Biochemist: The target is an antitoxin Xre/MbcA/ParS-like toxin-binding domain-containing protein: MNAAVLNSIARSIEEIERRGGLRGTDIANLTDVSKATVSRWRSGSAKPQPKNELVLADLVYVIKRLEDYYTDEEIRSWLYARHPQLNGERAVDLIHQERTLEVLKVLDRLDSEGYL

The starting binder is a nanobody: EVQLVESGGGVVQPGGSLRLSCAASGFEFILHRMAWYRQAAGIERELIASINAFGVAEYVDSVKGRFTISRDNSENTMYLQMNSLRAEDTGLYYCARIVGPKNPTVYWGQGTLVTVSS

The two are predicted to dock like this:
């Protein structure tokens, strides 16, 4: 079943780990849950609350945007770094706070610079 | 517009040292991988050192231990410290901005000439 919701959460976790250089502990910290809870999301034995579903989706989207510029190791570093472009905040914190649009503004600037 | 301006090239004897600078403008320097390439006569430009946005440097084997790439994000400037120079290091040295991890797009400066001769 290609559109199964339970499979989409597990797929998102796999993409975050594989493409963003993150581990289950990073995902646990980002979503304020235990490693065991992330493991249960991965297996399908538990479902994230709606806020955490959004955090996972936003993280996948931001990682996909960063792949044009950075390796997976660099993506992890970028997500955790304090950026002047984010007023000294970390992208992971902004995504957790539902402020992903501020992160996307930085990515929009990178996109425009690459071809101008 | 993106501008990359190299300086610091010159003539030096074998075993000598030079420090190259690359002044960057027109883009968010702090966010980008930067590199030095060189071009000897009759040869295509070759990557010799790169430094990513987080300060992690990589070198080709022929310059490891002799050259040091660095960046100053507050000055939008990249450097190449070249020690123990050899005749085969002679060539045009280009500053580069590298975009992308796989099939990268490379943006070039004008180059600065380094001549190592006895």
């Amino acid at each position: 079943m290609n559109a199964a919701v339970l499979n989409s959460i597990a797929r998102s976790i796999e993409e975050i780990e594989r493409r963003g250089g993150l581990r289950g502990t990073d995902i646990a910290n980002l979503t304020d849950v235990s490693k065991a809870t992330v493991s249960r999301w991965r297996s399908g034995s538990a479902k994230p609350q709606p806020k955490n579903e959004l955090v996972l989706a936003d993280l996948v989207y931001v990682i996909k945007r960063l792949e044009d510029y950075y390796t997976d190791e660099e993506i992890r570093s970028w997500l955790y770094a304090r950026h002047p472009q984010l007023n000294g905040e970390r992208a992971v914190d902004l995504i957790h706070q539902e402020r992903t649009l501020e992160v996307l503004k930085v990515l929009d600037r990178l996109d425009s610079e690459g071809y101008l | 517009e993106v501008q990359l301006v190299e300086s610091g090239g010159g003539v030096v004897q074998p075993g000598g040292s030079l420090r190259l600078s690359c002044a960057a403008s027109g883009f968010e320097f702090i966010l980008h991988r930067m590199a030095w390439y060189r071009q000897a006569a009759g040869i295509e430009r070759e990557l010799i050192a790169s430094i990513n946005a987080f300060g992690v440097a990589e070198y080709v084997d022929s310059v490891k231990g002799r050259f040091t790439i660095s960046r100053d994000n507050s000055e939008n400037t990249m450097y190449l410290q070249m020690n123990s120079l050899r005749a085969e290091d002679t060539g045009l040295y280009y500053c580069a901005r590298i975009v992308g991890p796989k099939n990268p797009t490379v943006y070039w400066g004008q180059g600065t000439l380094v001549t190592v001769s006895s």

Where do they meet?

Structural biologist: On a site made of helices and loops. The binder's CDR1 runs from target Pro84 and Gln85 past Leu110 and Glu113 to Glu74. CDR2 meets target Glu74, Ser77 and Trp78, while CDR3 covers Tyr69 to Thr71 and reaches the backbone of Glu113 and Gly114. All structures and binding effects here are computed predictions, not measurements.

Biochemist: Does the p.Gly100Gln mutant show enhanced affinity over the start?

Structural biologist: No, predicted affinity is diminished. Gly100 in CDR3 only brushes target Asp68 and Tyr69, and the mutant cannot be placed reliably. The loop may need glycine's small size or backbone freedom.

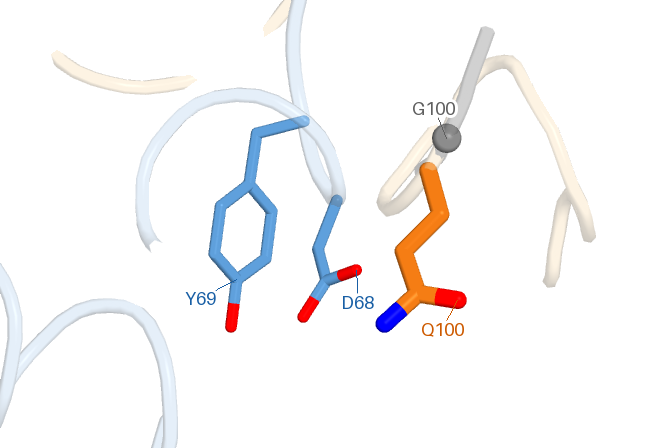
Binder p.Gly100Gln with target Asp68 and Tyr69; close-ups show the old side chain in gray, the new one in orange and target residues in blue. Each close-up shows one of several predicted models, with close polar atoms joined by dashes; the description keeps to bonds found in a majority of the models.

Biochemist: Keep or toss p.Arg33His, binding-wise?

Structural biologist: Toss; predicted binding worsens. Arg33 in CDR1 forms a salt bridge with target Glu74. The mutant's pose is uncertain, but histidine, shorter and mostly neutral, probably cannot replace that pairing.

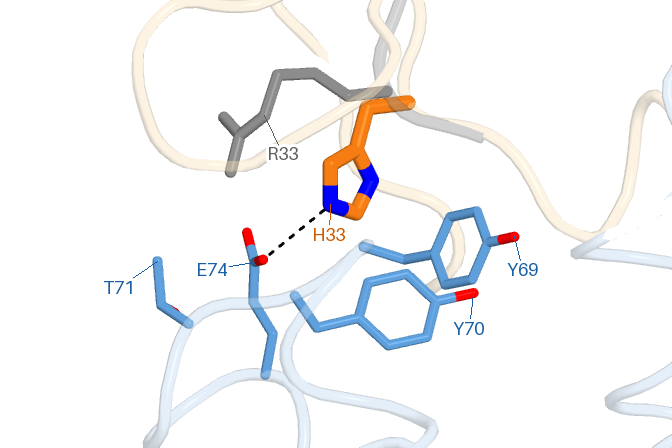
Binder p.Arg33His with target Tyr69, Tyr70, Thr71 and Glu74.

Biochemist: Does p.Glu28Thr hold on to the target more tightly?

Structural biologist: Seemingly yes, by prediction, and it becomes the working design. Glu28 in CDR1 makes a backbone hydrogen bond to target Glu113, but also brings two negative charges together. Threonine keeps that bond and adds another to Glu113. Trading an uncompensated repulsion for a hydrogen bond likely explains the gain.

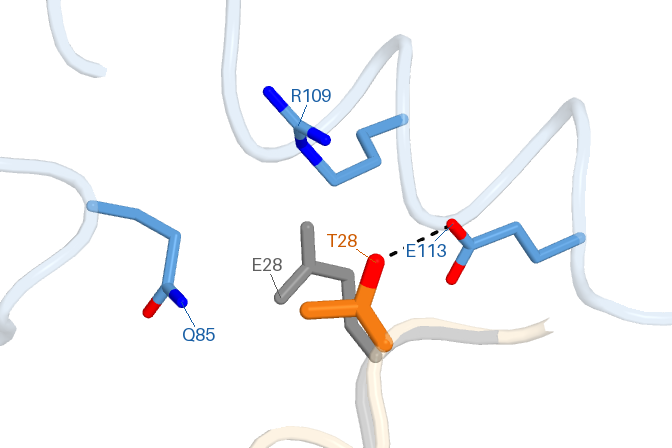
Binder p.Glu28Thr with target Gln85, Arg109 and Glu113.

Biochemist: Could p.His32Asn weaken the interaction?

Structural biologist: Yes, it is predicted to weaken it greatly. His32 in CDR1 hydrogen-bonds to target Glu113, and the mutant has no trustworthy pose to compare. Asparagine can form hydrogen bonds too, so the ring's bulk may be what is missed.

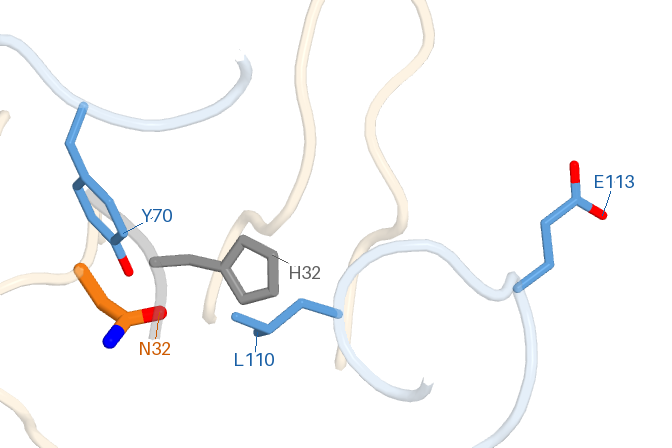
Binder p.His32Asn with target Tyr70, Leu110 and Glu113.

Biochemist: If p.Phe27Arg goes into the binder, is the complex more or less stable?

Structural biologist: Less stable, as modelled. Phe27 in CDR1 only grazes target Glu113, and the mutant's placement is unreliable, so contacts don't explain it. Perhaps a ring here supports the loop's shape better than a flexible, charged chain.

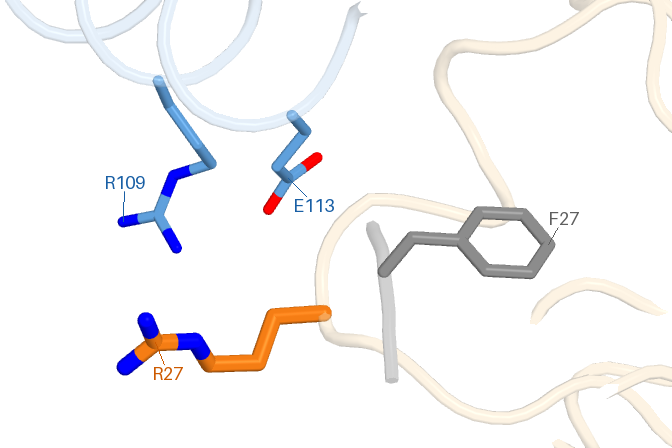
Binder p.Phe27Arg, laid onto the earlier design's pose, with target Arg109 and Glu113.

Biochemist: Would p.Ile30Tyr outcompete the working design?

Structural biologist: Yes, on the predictions it plausibly would, so this swap is carried forward. Ile30 in CDR1 rests on target Pro84 alone. Tyrosine spreads across His83, Pro84 and Gln85 and hydrogen-bonds to His83, so a broad ring with a polar tip seems to suit this target loop. Elsewhere, binder Leu31 gains contact with target Trp78, while binder His32 loses its bond to Glu113.

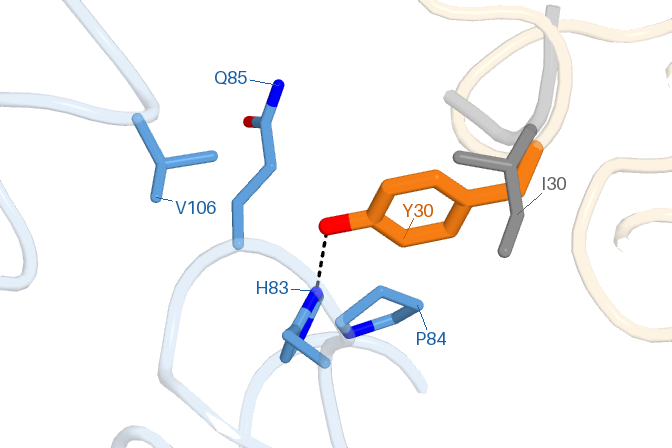
Binder p.Ile30Tyr with target His83, Pro84, Gln85 and Val106.

Biochemist: Does p.Thr28Asp enhance affinity?

Structural biologist: No, predicted affinity is comparable, and Thr28 stays. In the working design it hydrogen-bonds to target Gln85 and Glu113. Aspartate keeps the Gln85 and backbone bonds and gains a salt bridge with target Arg109, but puts negative charge beside Glu113 again. Attraction and repulsion may roughly cancel, even with binder His32 regaining its hydrogen bond.

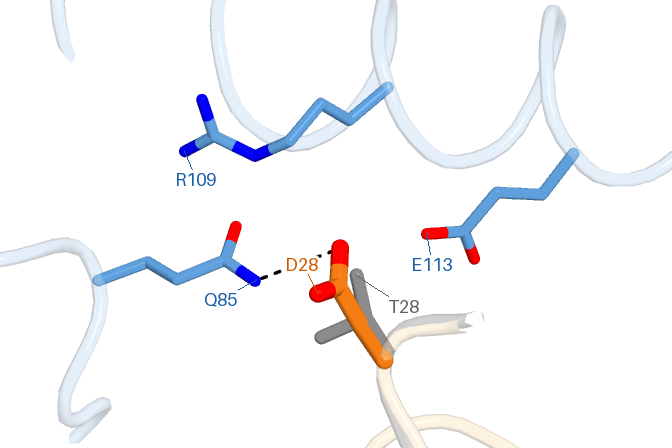
Binder p.Thr28Asp with target Gln85, Arg109 and Glu113.

Biochemist: And p.Pro101Gln: keep or toss?

Structural biologist: Either. Computed binding is about the same, so proline remains. Pro101 in CDR3 lies against target Tyr69 and Tyr70. Glutamine keeps both, touches Thr71 and adds a hydrogen bond between its backbone and that of target Asp68. Losing proline's rigidity might offset those additions.

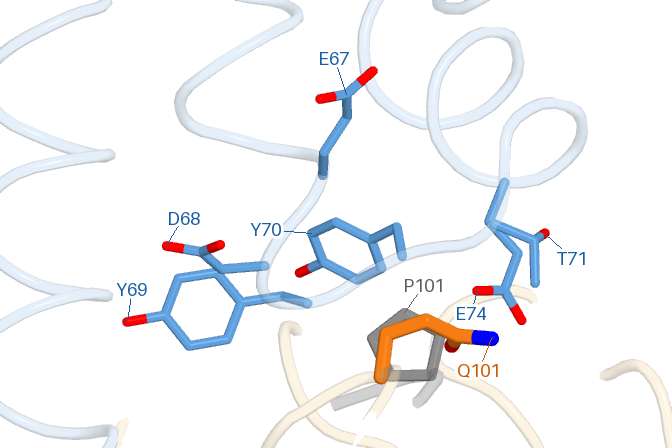
Binder p.Pro101Gln with target Asp68, Tyr69, Tyr70 and Thr71.

Biochemist: Does the p.Tyr30Leu mutant hold on more tightly?

Structural biologist: Seemingly not; its predicted grip loosens sharply. Leucine retains only target Gln85, giving up tyrosine's packing against His83 and Pro84 and its hydrogen bond. Binder Leu31 also leaves target Trp78. Hydrophobicity alone appears insufficient here.

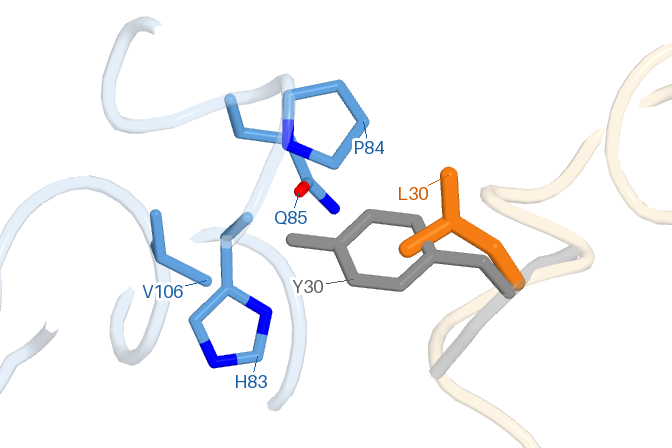
Binder p.Tyr30Leu with target His83, Pro84, Gln85 and Val106.

Biochemist: Could p.Phe27His weaken the interaction?

Structural biologist: Unlikely; it is expected to stay similar, and Phe27 is retained. Where phenylalanine hardly meets the target, histidine makes backbone hydrogen bonds to Gln85 and Glu113, and binder Thr28 settles against target Arg109 and Glu113. These bring no clear benefit, though the tolerance fits a preference for a ring.

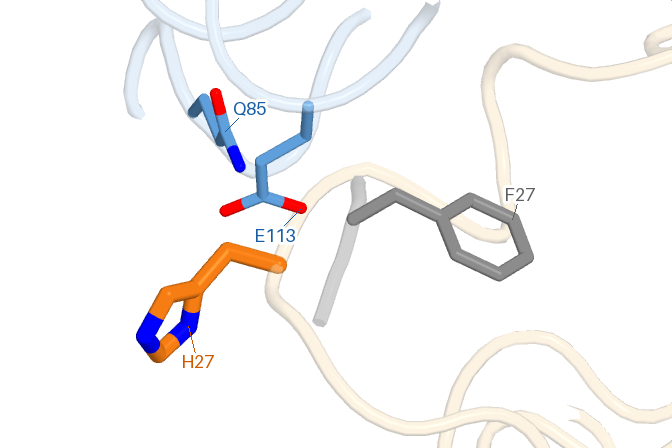
Binder p.Phe27His, with the old binder laid onto the new pose, beside target Gln85 and Glu113.

Biochemist: With p.Phe54Leu, would the complex be more or less stable?

Structural biologist: Far less stable, by prediction. Phe54 in CDR2 covers Glu74, Ser77 and Trp78 on a target helix. Leucine reaches only Ser77, and binder Leu31 loses Trp78 too. The flat ring probably spans a surface that a smaller, branched chain cannot.

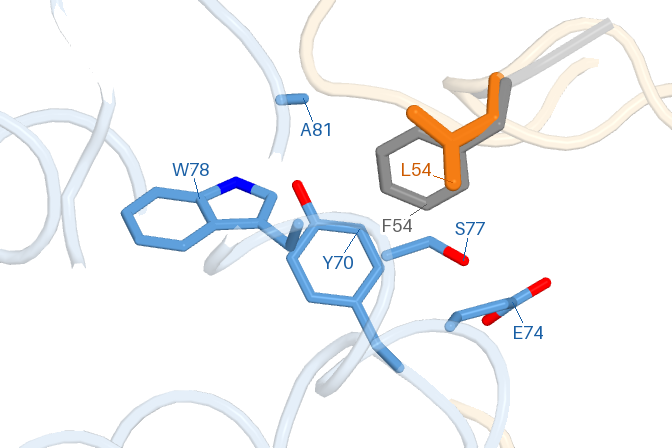
Binder p.Phe54Leu with target Tyr70, Glu74, Ser77, Trp78 and Ala81.

Biochemist: Would p.Phe27Tyr outcompete the working design?

Structural biologist: Plausibly not; they look evenly matched in the predictions, so phenylalanine stays. Both rings merely skim target Glu113, and the added hydroxyl finds no evident partner on the target.

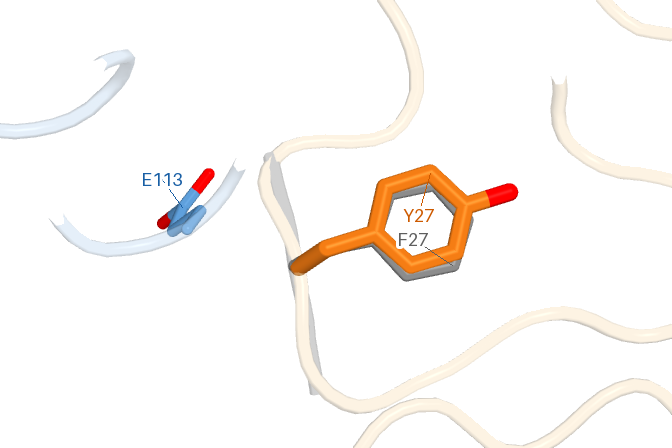
Binder p.Phe27Tyr with target Glu113.

Biochemist: Does the p.Val99Phe mutant show enhanced affinity?

Structural biologist: No, computed affinity is comparable, and valine is kept. Val99 in CDR3 sits against target Tyr69; phenylalanine also reaches Leu110, Glu113 and Gly114. Binder His32 regains its bond to Glu113, while binder Leu31 loses target Trp78. The contacts don't show why the wider coverage brings no gain.

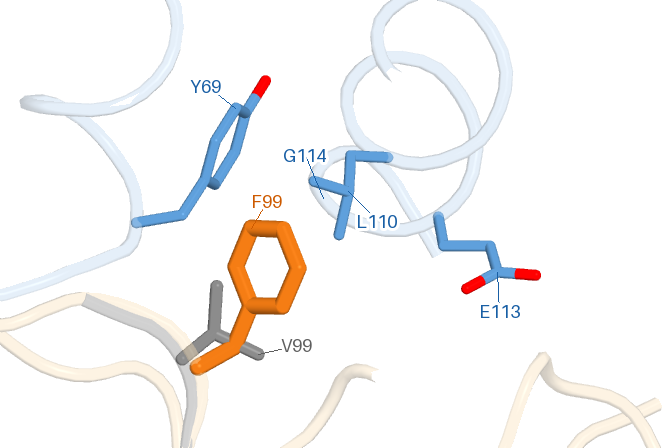
Binder p.Val99Phe with target Tyr69, Leu110, Glu113 and Gly114.

Biochemist: Keep or toss p.His32Phe?

Structural biologist: Keep; predicted binding improves, and the swap joins the working design. With Tyr30 present, binder His32 has only glancing contact with target Leu110 and Glu113. Phenylalanine presses against both and against Gly114, suggesting that this helix end favors a nonpolar ring. Binder Thr28 also gains packing with target Gln85 and Arg109, and binder Asn52 with Glu74, although Leu31 loses its contact with target Trp78.

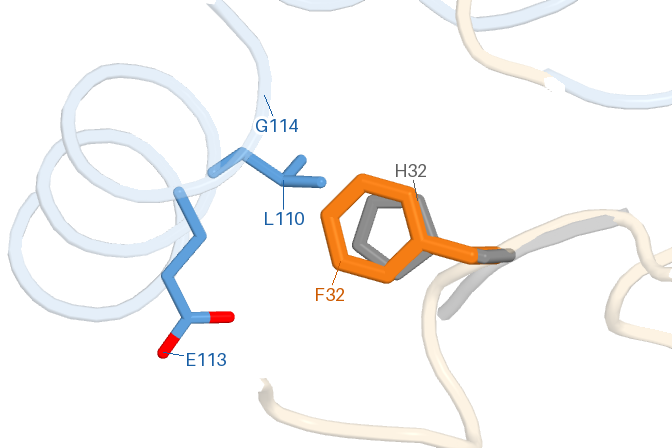
Binder p.His32Phe with target Leu110, Glu113 and Gly114.

Biochemist: Does p.Tyr30His grip the target more tightly?

Structural biologist: Seemingly not; the modelled grip loosens. Histidine keeps target Pro84 but loses Gln85 and both the packing and the hydrogen bond with His83. Its smaller ring probably lacks tyrosine's reach.

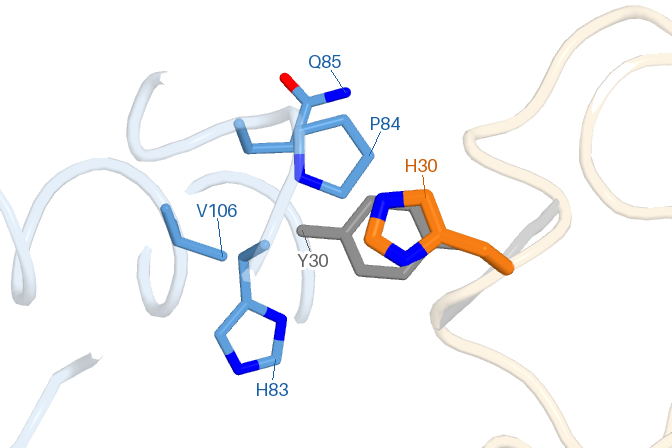
Binder p.Tyr30His with target His83, Pro84, Gln85 and Val106.

Biochemist: Could p.Leu31Ile weaken the interaction?

Structural biologist: Yes, and the predicted loss is large. Leu31 in CDR1 nestles against target Val106 and Leu110 and makes a backbone hydrogen bond to Tyr70. Isoleucine keeps the bond and Leu110 but misses Val106. Nearby, binder Thr28 trades packing with target Arg109 for a hydrogen bond to Gln85. Leucine and isoleucine are isomers, so shape is the likely cause: branching closer to the backbone seems to fit this hydrophobic patch poorly.

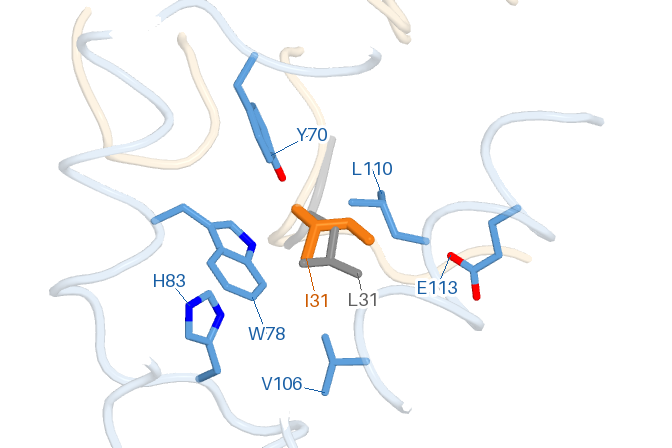
Binder p.Leu31Ile with target Tyr70, Trp78, Val106 and Leu110.

Biochemist: If p.Gly100Gln goes into the current working design, is the complex more or less stable?

Structural biologist: Less stable in this prediction too, so glycine stays. It lightly touches target Asp68 and Tyr69, whereas glutamine brushes Asp68 and Tyr115, and binder Pro101 comes away from target Tyr70. A side chain here may disturb the loop while adding little of its own.

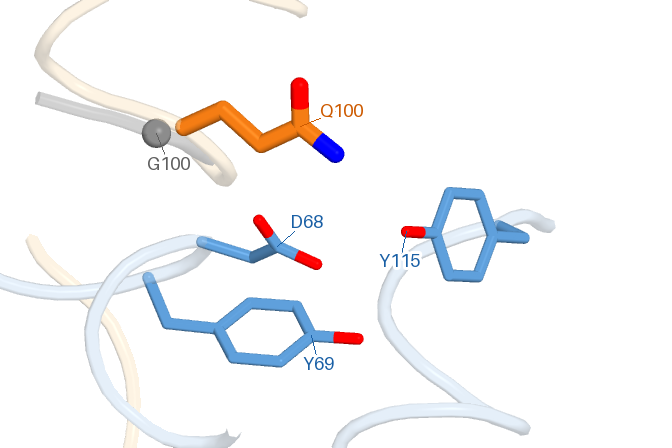
Binder p.Gly100Gln with target Asp68, Tyr69 and Tyr115.

Biochemist: Which design ranks highest overall?

Structural biologist: The one combining p.Glu28Thr, p.Ile30Tyr and p.His32Phe. It is predicted to bind far better than the start, and its interface is modelled with confidence. Its sequence is: EVQLVESGGGVVQPGGSLRLSCAASGFTFYLFRMAWYRQAAGIERELIASINAFGVAEYVDSVKGRFTISRDNSENTMYLQMNSLRAEDTGLYYCARIVGPKNPTVYWGQGTLVTVSS

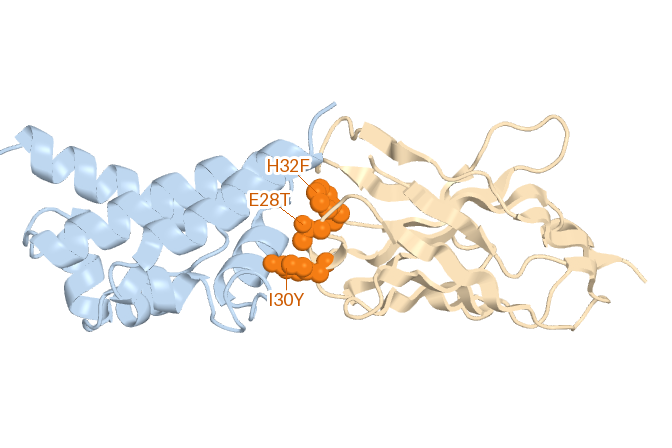
The whole final complex, with the target in pale blue, the binder in pale orange and the side chains that differ from the start as orange spheres.

Biochemist: So what does this target want from a binder?

Structural biologist: The predictions favor well-fitted rings and hydrophobic side chains in CDR1 and CDR2. That means tyrosine at 30 across the target's His83 to Gln85 loop, leucine at 31 against target Val106 and Leu110, phenylalanine at 32 over target Leu110, Glu113 and Gly114, and phenylalanine at 54 on the helix bearing Trp78. Among polar positions, they favor arginine at 33 to pair with target Glu74, and threonine at 28 beside target Glu113, with aspartate there about equal.

Binder position 27 accepts phenylalanine, tyrosine or histidine, while phenylalanine at 99 and glutamine at 101 add contacts without improving predicted binding. The predictions argue against arginine at 27, glutamate at 28, histidine at 30 or 33, and glutamine in place of Gly100. They argue most strongly against leucine at 30 or 54, asparagine at 32 and isoleucine at 31, where side-chain size and shape appear to matter most.